Mutating a nanobody against a Tat pathway signal sequence domain protein

The target is a Tat pathway signal sequence domain protein from Paracoccaceae.

Target sequence: MNLKGSFFMRVFAFCLGLGLSPALSETLSIRLDQANPGADQCQLVFVLENGFSTEFESLQAEVVLLSPESRVLRLSLLDFQSLPANGMRVRSFNLAGLDCADIGRVLFNAMGPCTPLEARACTAALEVGSATDIEVLK

Starting nanobody, numbered sequentially along the chain: EVQLVESGGGVVQPGGSLRLSCAASGFTFSDNTLYWYRQAAGIERELIATISIWGTTLYVDSVKGRFTISRDNSENTMYLQMNSLRAEDTGLYYCARESALDPSDFYWGQGTLVTVSS

Modelled complex:
Amino acid sequence: MNLKGSFFMRVFAFCLGLGLSPALSETLSIRLDQANPGADQCQLVFVLENGFSTEFESLQAEVVLLSPESRVLRLSLLDFQSLPANGMRVRSFNLAGLDCADIGRVLFNAMGPCTPLEARACTAALEVGSATDIEVLK
Amino acid sequence: EVQLVESGGGVVQPGGSLRLSCAASGFTFSDNTLYWYRQAAGIERELIATISIWGTTLYVDSVKGRFTISRDNSENTMYLQMNSLRAEDTGLYYCARESALDPSDFYWGQGTLVTVSS
């Protein structure tokens, strides 16, 4: 008569083990952490996190800088370099002839190279964000 | 030395057309994003069109459908075809370039004047 309670406990444990889905998150995360004003320039500081178990050997992006009214200000190719498997890097870029206050949005317009991923797979895995008043989009 | 030399400016009637050229030297032209900017009297320079090394072209709304940016890497020259010109298109037109992968390396041309008046 004690086997029913033991079987019920095993069924609950088995159901709980199947309920986890953390594998949603093979992602490449790029977050704008800071926009630092300088003499006739704006420095953008990005934090990158590799949610993959493989290294990104080369990461480059075509980035469009937009005003708060979404007017095009600049189209820049940014080199984020390599990003270790499950790793994090900080990369910064000095944008000459721009005032940080004029930038309202940063659009990741295209990814590539994104070795070893193809550009389409890279864009699909990309998550963007901002810790600043500047909105970041893909 | 890096040089960007604009040409093709002039006086034109409203509804007319002009083609601007930007001749480049002193850098690897094919490795640079290229820009046209416009400056009207008393106003800051504004981007109007850009063309990347990846072939992306972007325009501000005020010129979409009227202006066409292009590049000829074999001639180290960028162009701006301007059609259906309006009085508000009057200004000094500059080309500019940004080194690919180094946005701190940015260079302006000297400008060419476009006047749209009757």
């Amino acid at each position: 008569m004690n086997l029913k309670g033991s079987f019920f406990m095993r069924v609950f444990a088995f159901c709980l083990g199947l309920g986890l889905s953390p594998a949603l998150s093979e992602t490449l995360s790029i977050r704008l952490d800071q926009a630092n004003p300088g003499a006739d320039q704006c420095q953008l500081v990005f934090v990158l996190e590799n949610g993959f178990s493989t290294e990104f050997e080369s990461l480059q992006a075509e980035v469009v800088l937009l005003s708060p009214e979404s007017r095009v200000l600049r189209l820049s190719l940014l080199d984020f370099q390599s990003l270790p498997a499950n790793g994090m890097r900080v990369r910064s870029f000095n944008l000459a002839g721009l005032d940080c206050a004029d930038i309202g949005r940063v659009l990741f317009n295209a990814m590539g190279p994104c070795t070893p991923l193809e550009a389409r797979a890279c864009t699909a895995a990309l998550e963007v964000g901002s810790a600043t008043d500047i909105e970041v989009l893909k | 030395e890096v040089q960007l030399v604009e040409s093709g400016g002039g006086v034109v009637q409203p509804g007319g057309s002009l083609r601007l050229s930007c001749a480049a030297s002193g850098f690897t032209f094919s490795d640079n994003t290229l820009y046209w900017y416009r400056q009207a009297a008393g106003i800051e320079r504004e981007l109007i069109a850009t063309i990347s090394i990846w072939g992306t072209t972007l325009y501000v709304d005020s010129v979409k459908g009227r202006f066409t940016i292009s590049r000829d890497n074999s001639e180290n020259t960028m162009y701006l075809q301007m059609n259906s010109l309006r009085a508000e298109d009057t200004g000094l037109y500059y080309c500019a370039r940004e080194s690919a992968l180094d946005p701190s390396d940015f260079y302006w041309g000297q400008g060419t004047l476009v006047t749209v008046s009757s």

All structures and binding outcomes here are computed predictions, and none has been measured in an experiment.

1. The mutation P103→L in the binder's CDR3 increases predicted affinity. Proline lies against target L78 and L95, while leucine keeps L95, trades L78 for S76 and F93, and preserves the backbone hydrogen bond with target A96. The longer hydrophobic side chain may fit this patch better, although its neighbors also adjust. Binder T33 gains a hydrogen bond to the target L75 backbone and binder A100 meets target L77, while binder L101 loses its backbone bond to L77. This design becomes the baseline.

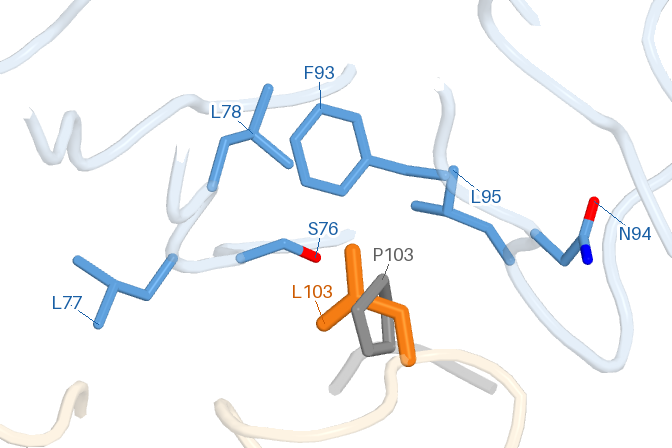
P103→L is shown with the old side chain in gray, the new one in orange, and target residues including S76, L78, F93 and L95 in blue. Only one of the repeated predictions is pictured each time, with dashes for its possible hydrogen bonds; the text counts only contacts that most of the models share.

2. With T56→Y and L58→K in CDR2, the design scores far below the baseline. Binder T56 had hydrogen-bonded to target E62, and binder L58 had rested on target V64, V72 and L75. The variant cannot be placed reliably, but tyrosine may crowd a small polar site, and lysine would bring a charge to a hydrophobic patch. Neither mutation is kept.

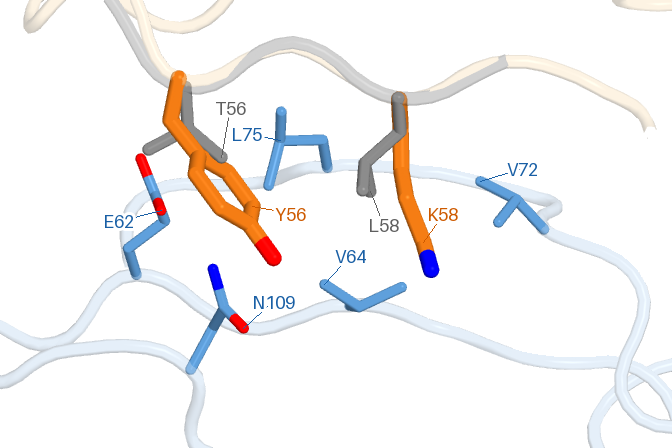
T56→Y and L58→K are overlaid on the baseline pose near target E62, V64, V72 and L75.

3. T33→V in CDR1 is strongly disfavored by the calculation. Valine has nearly the shape of threonine and still touches target L75, but with a methyl in place of the hydroxyl it loses the hydrogen bond to that residue's backbone. Because this is the only mutation, the bond is the likely reason for the difference. T33 stays.

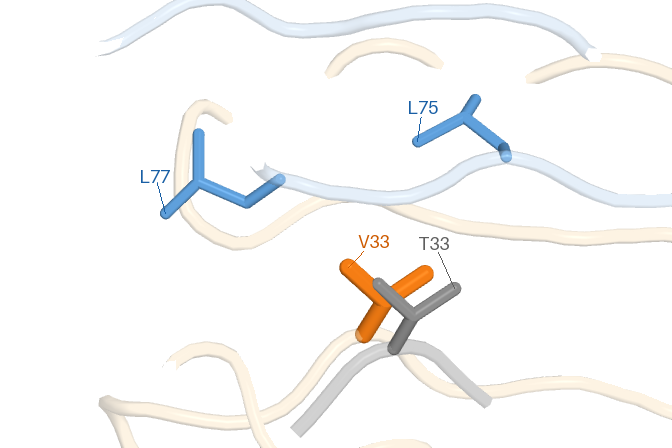
T33→V is shown beside target L75 and L77.

4. Predicted affinity decreases sharply with E98→S and L103→A in CDR3. Serine gives up the glutamate's salt bridge to target R74 and hydrogen bond to target S76, and alanine only grazes target N94, L95 and A96. Binder T33 also loses its hydrogen bond. Both new side chains appear too short for their sites, though their separate costs are unknown. The baseline stands.

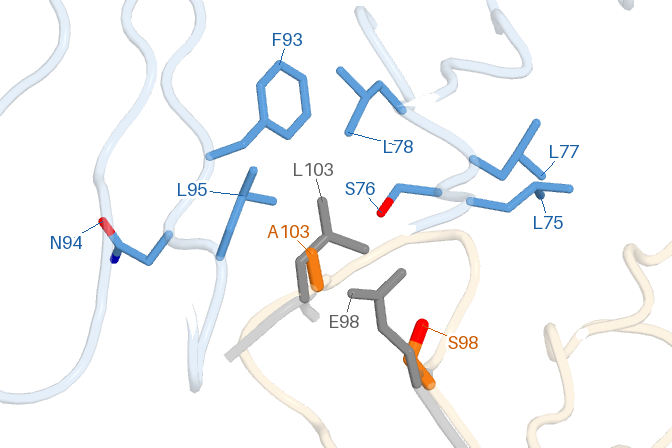
E98→S and L103→A are shown with target S76, L78, F93 and L95.

5. Pairing Y35→R in CDR1 with S104→T in CDR3 gives a much lower predicted affinity. Tyrosine had lain against target R74. Arginine keeps the hydrogen bond to the target L75 backbone and adds one to S76, but its positive charge beside R74 is probably repulsive. Threonine still touches target N94 without the former backbone bond, and binder T33 loses hold of L75. New CDR3 contacts with target L78 and D79 do not compensate, and the pair is dropped.

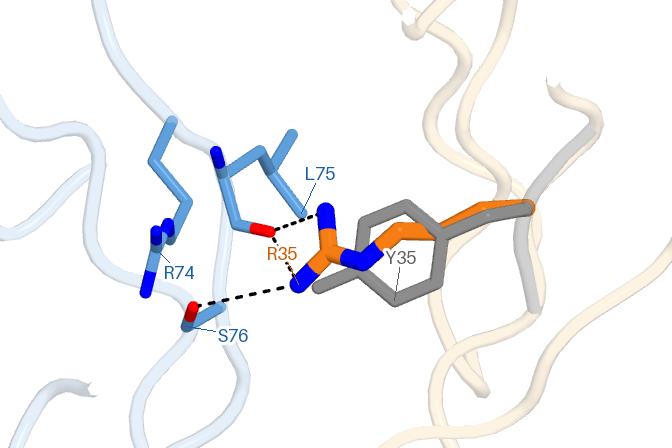
Y35→R is shown near target R74, L75 and S76, with the earlier binder overlaid on the new pose.

6. The CDR3 mutations E98→D and L103→Y score far below the baseline. No dependable pose emerges, so only the old contacts offer clues. Aspartate retains the charge but may be too short to engage target R74 and S76, while tyrosine may be too bulky for the leucine's place by target F93 and L95. Both are discarded.

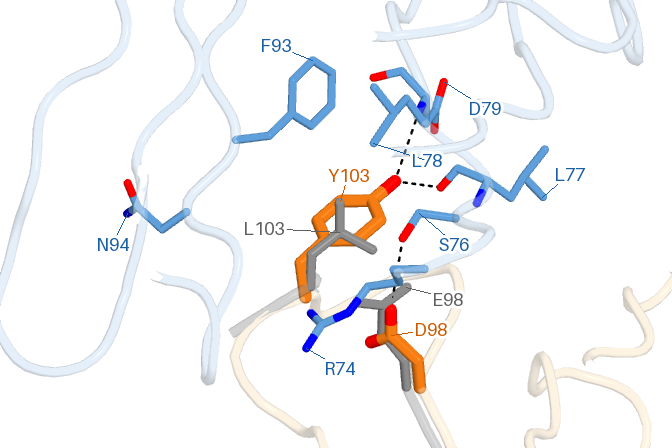
E98→D and L103→Y are shown with target R74, S76, L78 and F93.

7. The calculation strongly disfavors E98→Y with F106→D, both in CDR3. In the baseline these positions meet target R74, the glutamate through a salt bridge and the phenylalanine through packing. The variant's binding geometry is uncertain, but the result suggests that the acid and the aromatic ring cannot simply trade places. The baseline is unchanged.

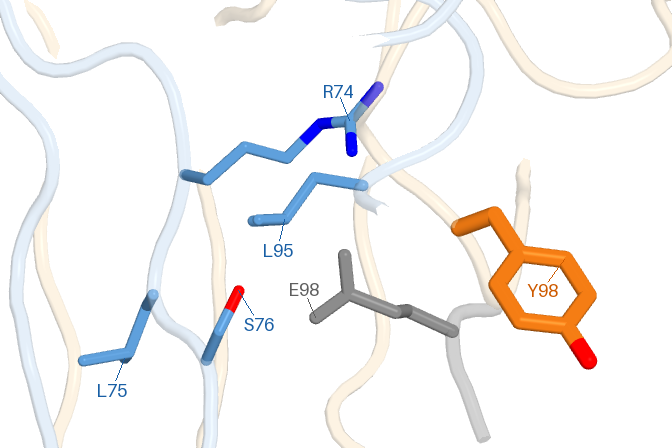
E98→Y is overlaid on the baseline pose beside target R74, L75, S76 and L95.

8. With D31→N in CDR1 and I53→P in CDR2, predicted affinity is higher. Position 31 has no lasting contact with the target in either form, and proline sits against target L77 as isoleucine did. The contacts therefore do not explain the gain. Proline might stiffen CDR2 in a useful shape, but neither mutation is tested alone. Both enter the baseline.

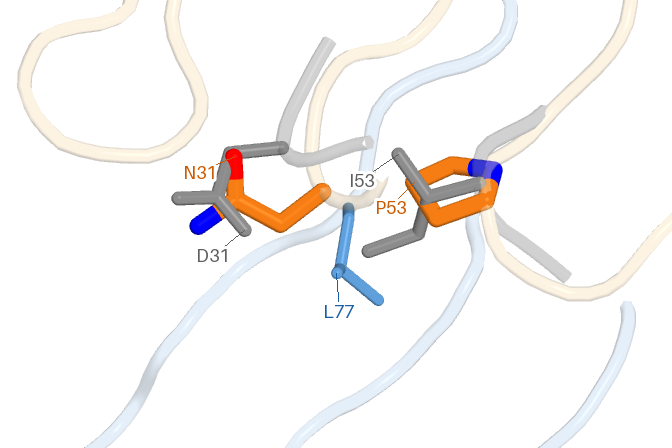
D31→N and I53→P are shown with target L77.

9. A design carrying N32→D in CDR1 and L101→A in CDR3 scores above this baseline. Neither position holds a steady contact with the target just before or after the change, so the cause is unclear and could be an indirect effect on loop shape. Both mutations are carried forward.

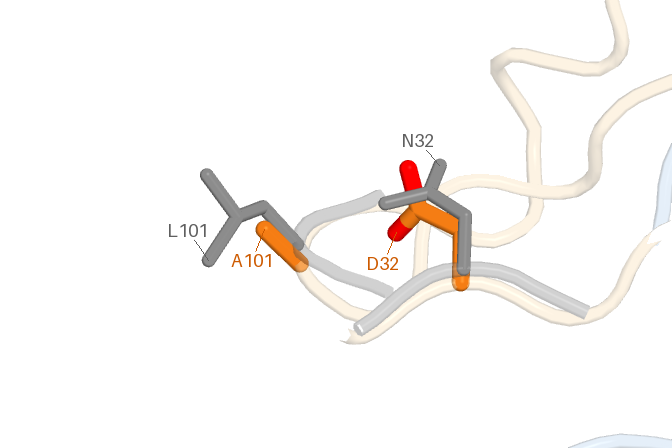
N32→D and L101→A are shown with no target residue near enough to draw.

10. W54→R and T56→N in CDR2 greatly decrease predicted affinity. Tryptophan had covered a broad target surface formed by Q60 to E62, L77 and A110 to P113. Arginine replaces this with a salt bridge to target E62 and a hydrogen bond to the G112 backbone. Asparagine keeps the threonine's bond to E62 but loses its contact with target L75. The new polar links apparently cannot repay the lost packing, and the baseline is retained.

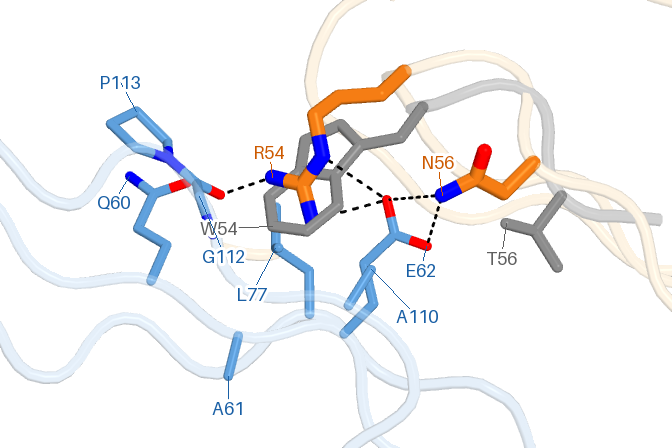
W54→R and T56→N are shown with target Q60, E62, L77 and G112.

11. Introducing L103→D and S104→D into CDR3 puts predicted affinity far lower. Position 103 loses target F93 and L95 along with its backbone bond to A96. Position 104 still touches target N94, but their backbones no longer pair. Aspartate is costly to bury against hydrophobic residues, and the adjacent negative charges may also distort the loop. The design is set aside.

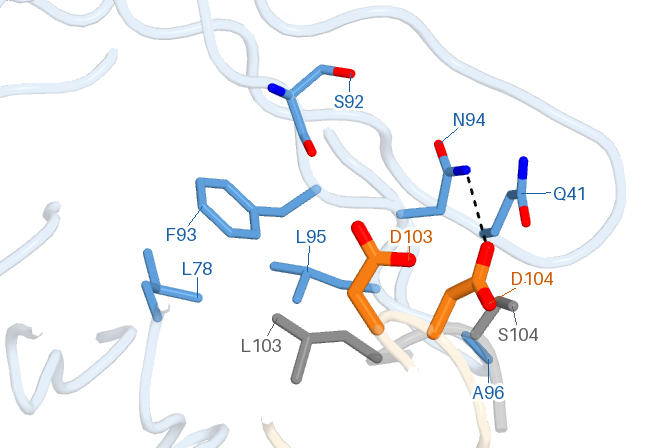
L103→D and S104→D are shown near target F93, N94, L95 and A96.

12. S52→K with W54→N in CDR2 is heavily disfavored by the calculation. Lysine turns the serine's hydrogen bond with target E62 into a salt bridge, but asparagine maintains none of the tryptophan's contacts. Binder T33 and T50 also come away from target L75, although binder Y37 and F106 gain contacts elsewhere. Again, pairing a charge with E62 seems a poor exchange for broad packing. Neither mutation is adopted.

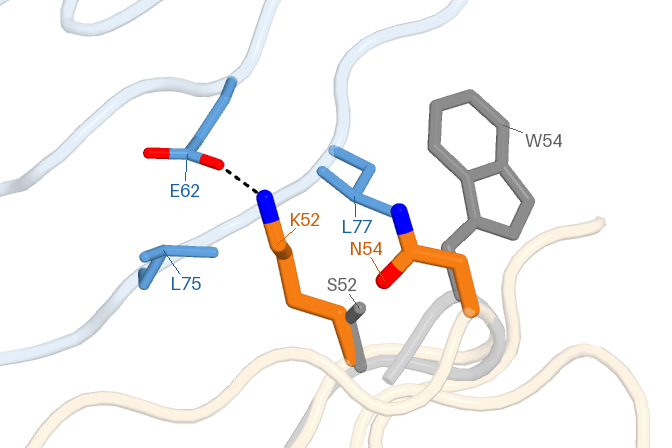
S52→K and W54→N are shown near target E62, L75 and L77, with the earlier binder overlaid on the new pose.

13. Combining Y35→R in CDR1 with A100→E in CDR3 scores far below the baseline. Alanine had only brushed target L77, whereas tyrosine had engaged target R74 and the L75 backbone. The new contacts cannot be assigned with confidence. Repulsion from R74 would fit both this result and design 5, though each includes a second mutation. The baseline holds.

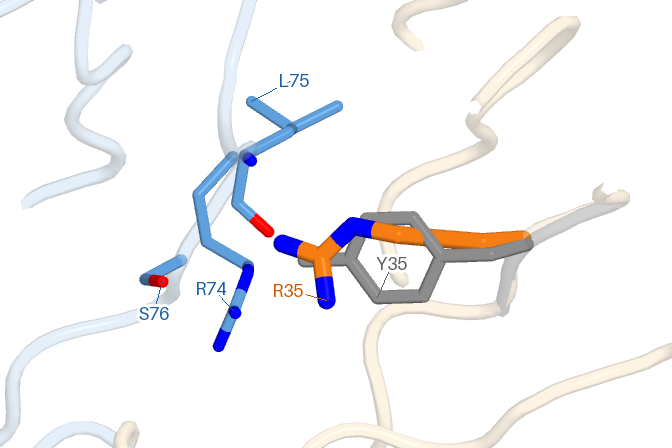
Y35→R is overlaid on the baseline pose beside target R74, L75 and S76.

14. Predicted affinity decreases steeply with W54→Q in CDR2 and E98→A in CDR3. The calculation settles on no trustworthy arrangement of the complex. Plausibly, glutamine cannot cover the surface that the tryptophan ring did, and alanine has no way to replace the polar bonds to target R74 and S76. W54 and E98 remain.

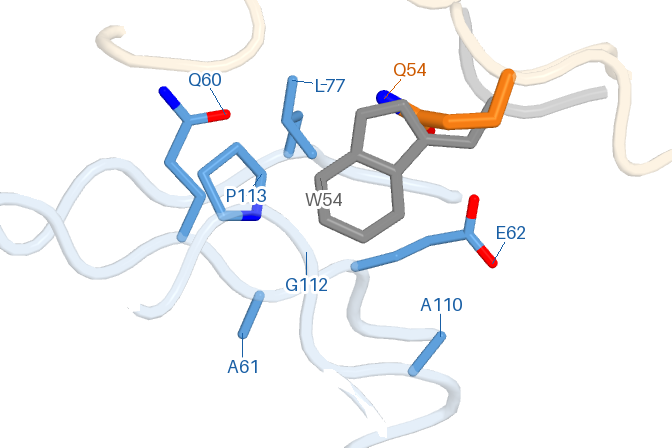
W54→Q is overlaid on the baseline pose near target Q60, E62, L77, A110 and P113.

15. Y35→D in CDR1 together with T50→W in CDR2 is strongly disfavored. Aspartate could in principle attract target R74, yet it makes no stable contact. Tryptophan spreads across target V72 to L75, where threonine touched only L75, but binder T33 loses L75 and framework L47 loses target V72. The large ring may displace its neighbors, adding to the loss of the tyrosine. The pair is not kept.

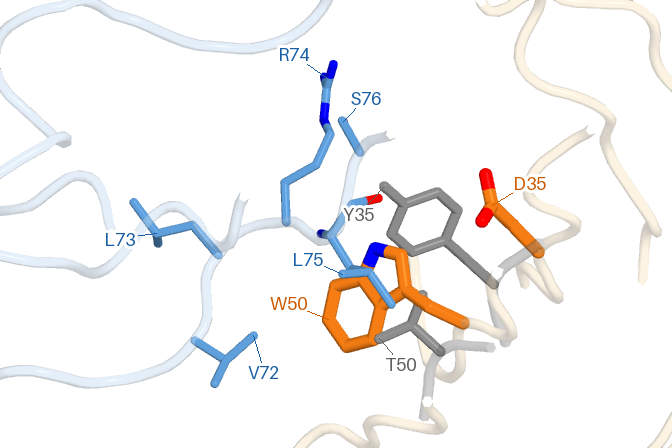
Y35→D and T50→W are shown with target V72, L73, R74, L75 and S76.

The best overall is design 9, which carries D31→N, N32→D, I53→P, L101→A and P103→L. Its predicted affinity is far higher than that of the starting nanobody, and its interface is modelled with confidence.

Final sequence: EVQLVESGGGVVQPGGSLRLSCAASGFTFSNDTLYWYRQAAGIERELIATISPWGTTLYVDSVKGRFTISRDNSENTMYLQMNSLRAEDTGLYYCARESAADLSDFYWGQGTLVTVSS

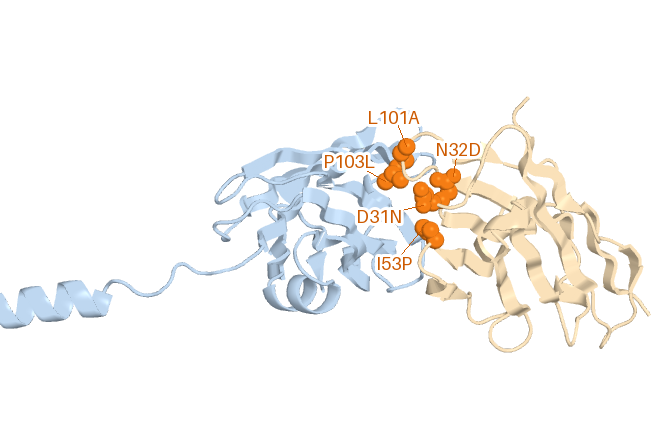
The final complex is shown with the target in pale blue, the binder in pale orange, and side chains that differ from the start as orange spheres.

The predictions favor a binder that covers the hydrophobic side chains of the target's strands while hydrogen-bonding to their backbone. Target L75 is central: binder T33 and Y35 bond to its backbone, and T50, S52, T56 and L58 gather around it, with L47 on neighboring target V72 and L73. Target R74 is met by the acid E98 and the aromatic rings of Y35 and F106. In CDR2, the favored arrangement has small hydroxyl side chains at 52 and 56 for target E62, and a broad aromatic ring at 54. In CDR3, leucine at 103 suits target F93 and L95, while the backbones of 103 and 104 pair with target A96 and N94.

Only the preferences for threonine over valine at binder position 33 and leucine over proline at 103 rest on single mutations, and the rest are inferred from pairs or from modelled contacts. On that evidence, the predictions leave room for change at binder positions 31, 32, 53 and 101. They disfavor losing the hydroxyl at 33, replacing W54 or E98, placing positive charge beside target R74, putting charges at the hydrophobic positions 58 and 103, and adding bulk at 50, 52 or 56.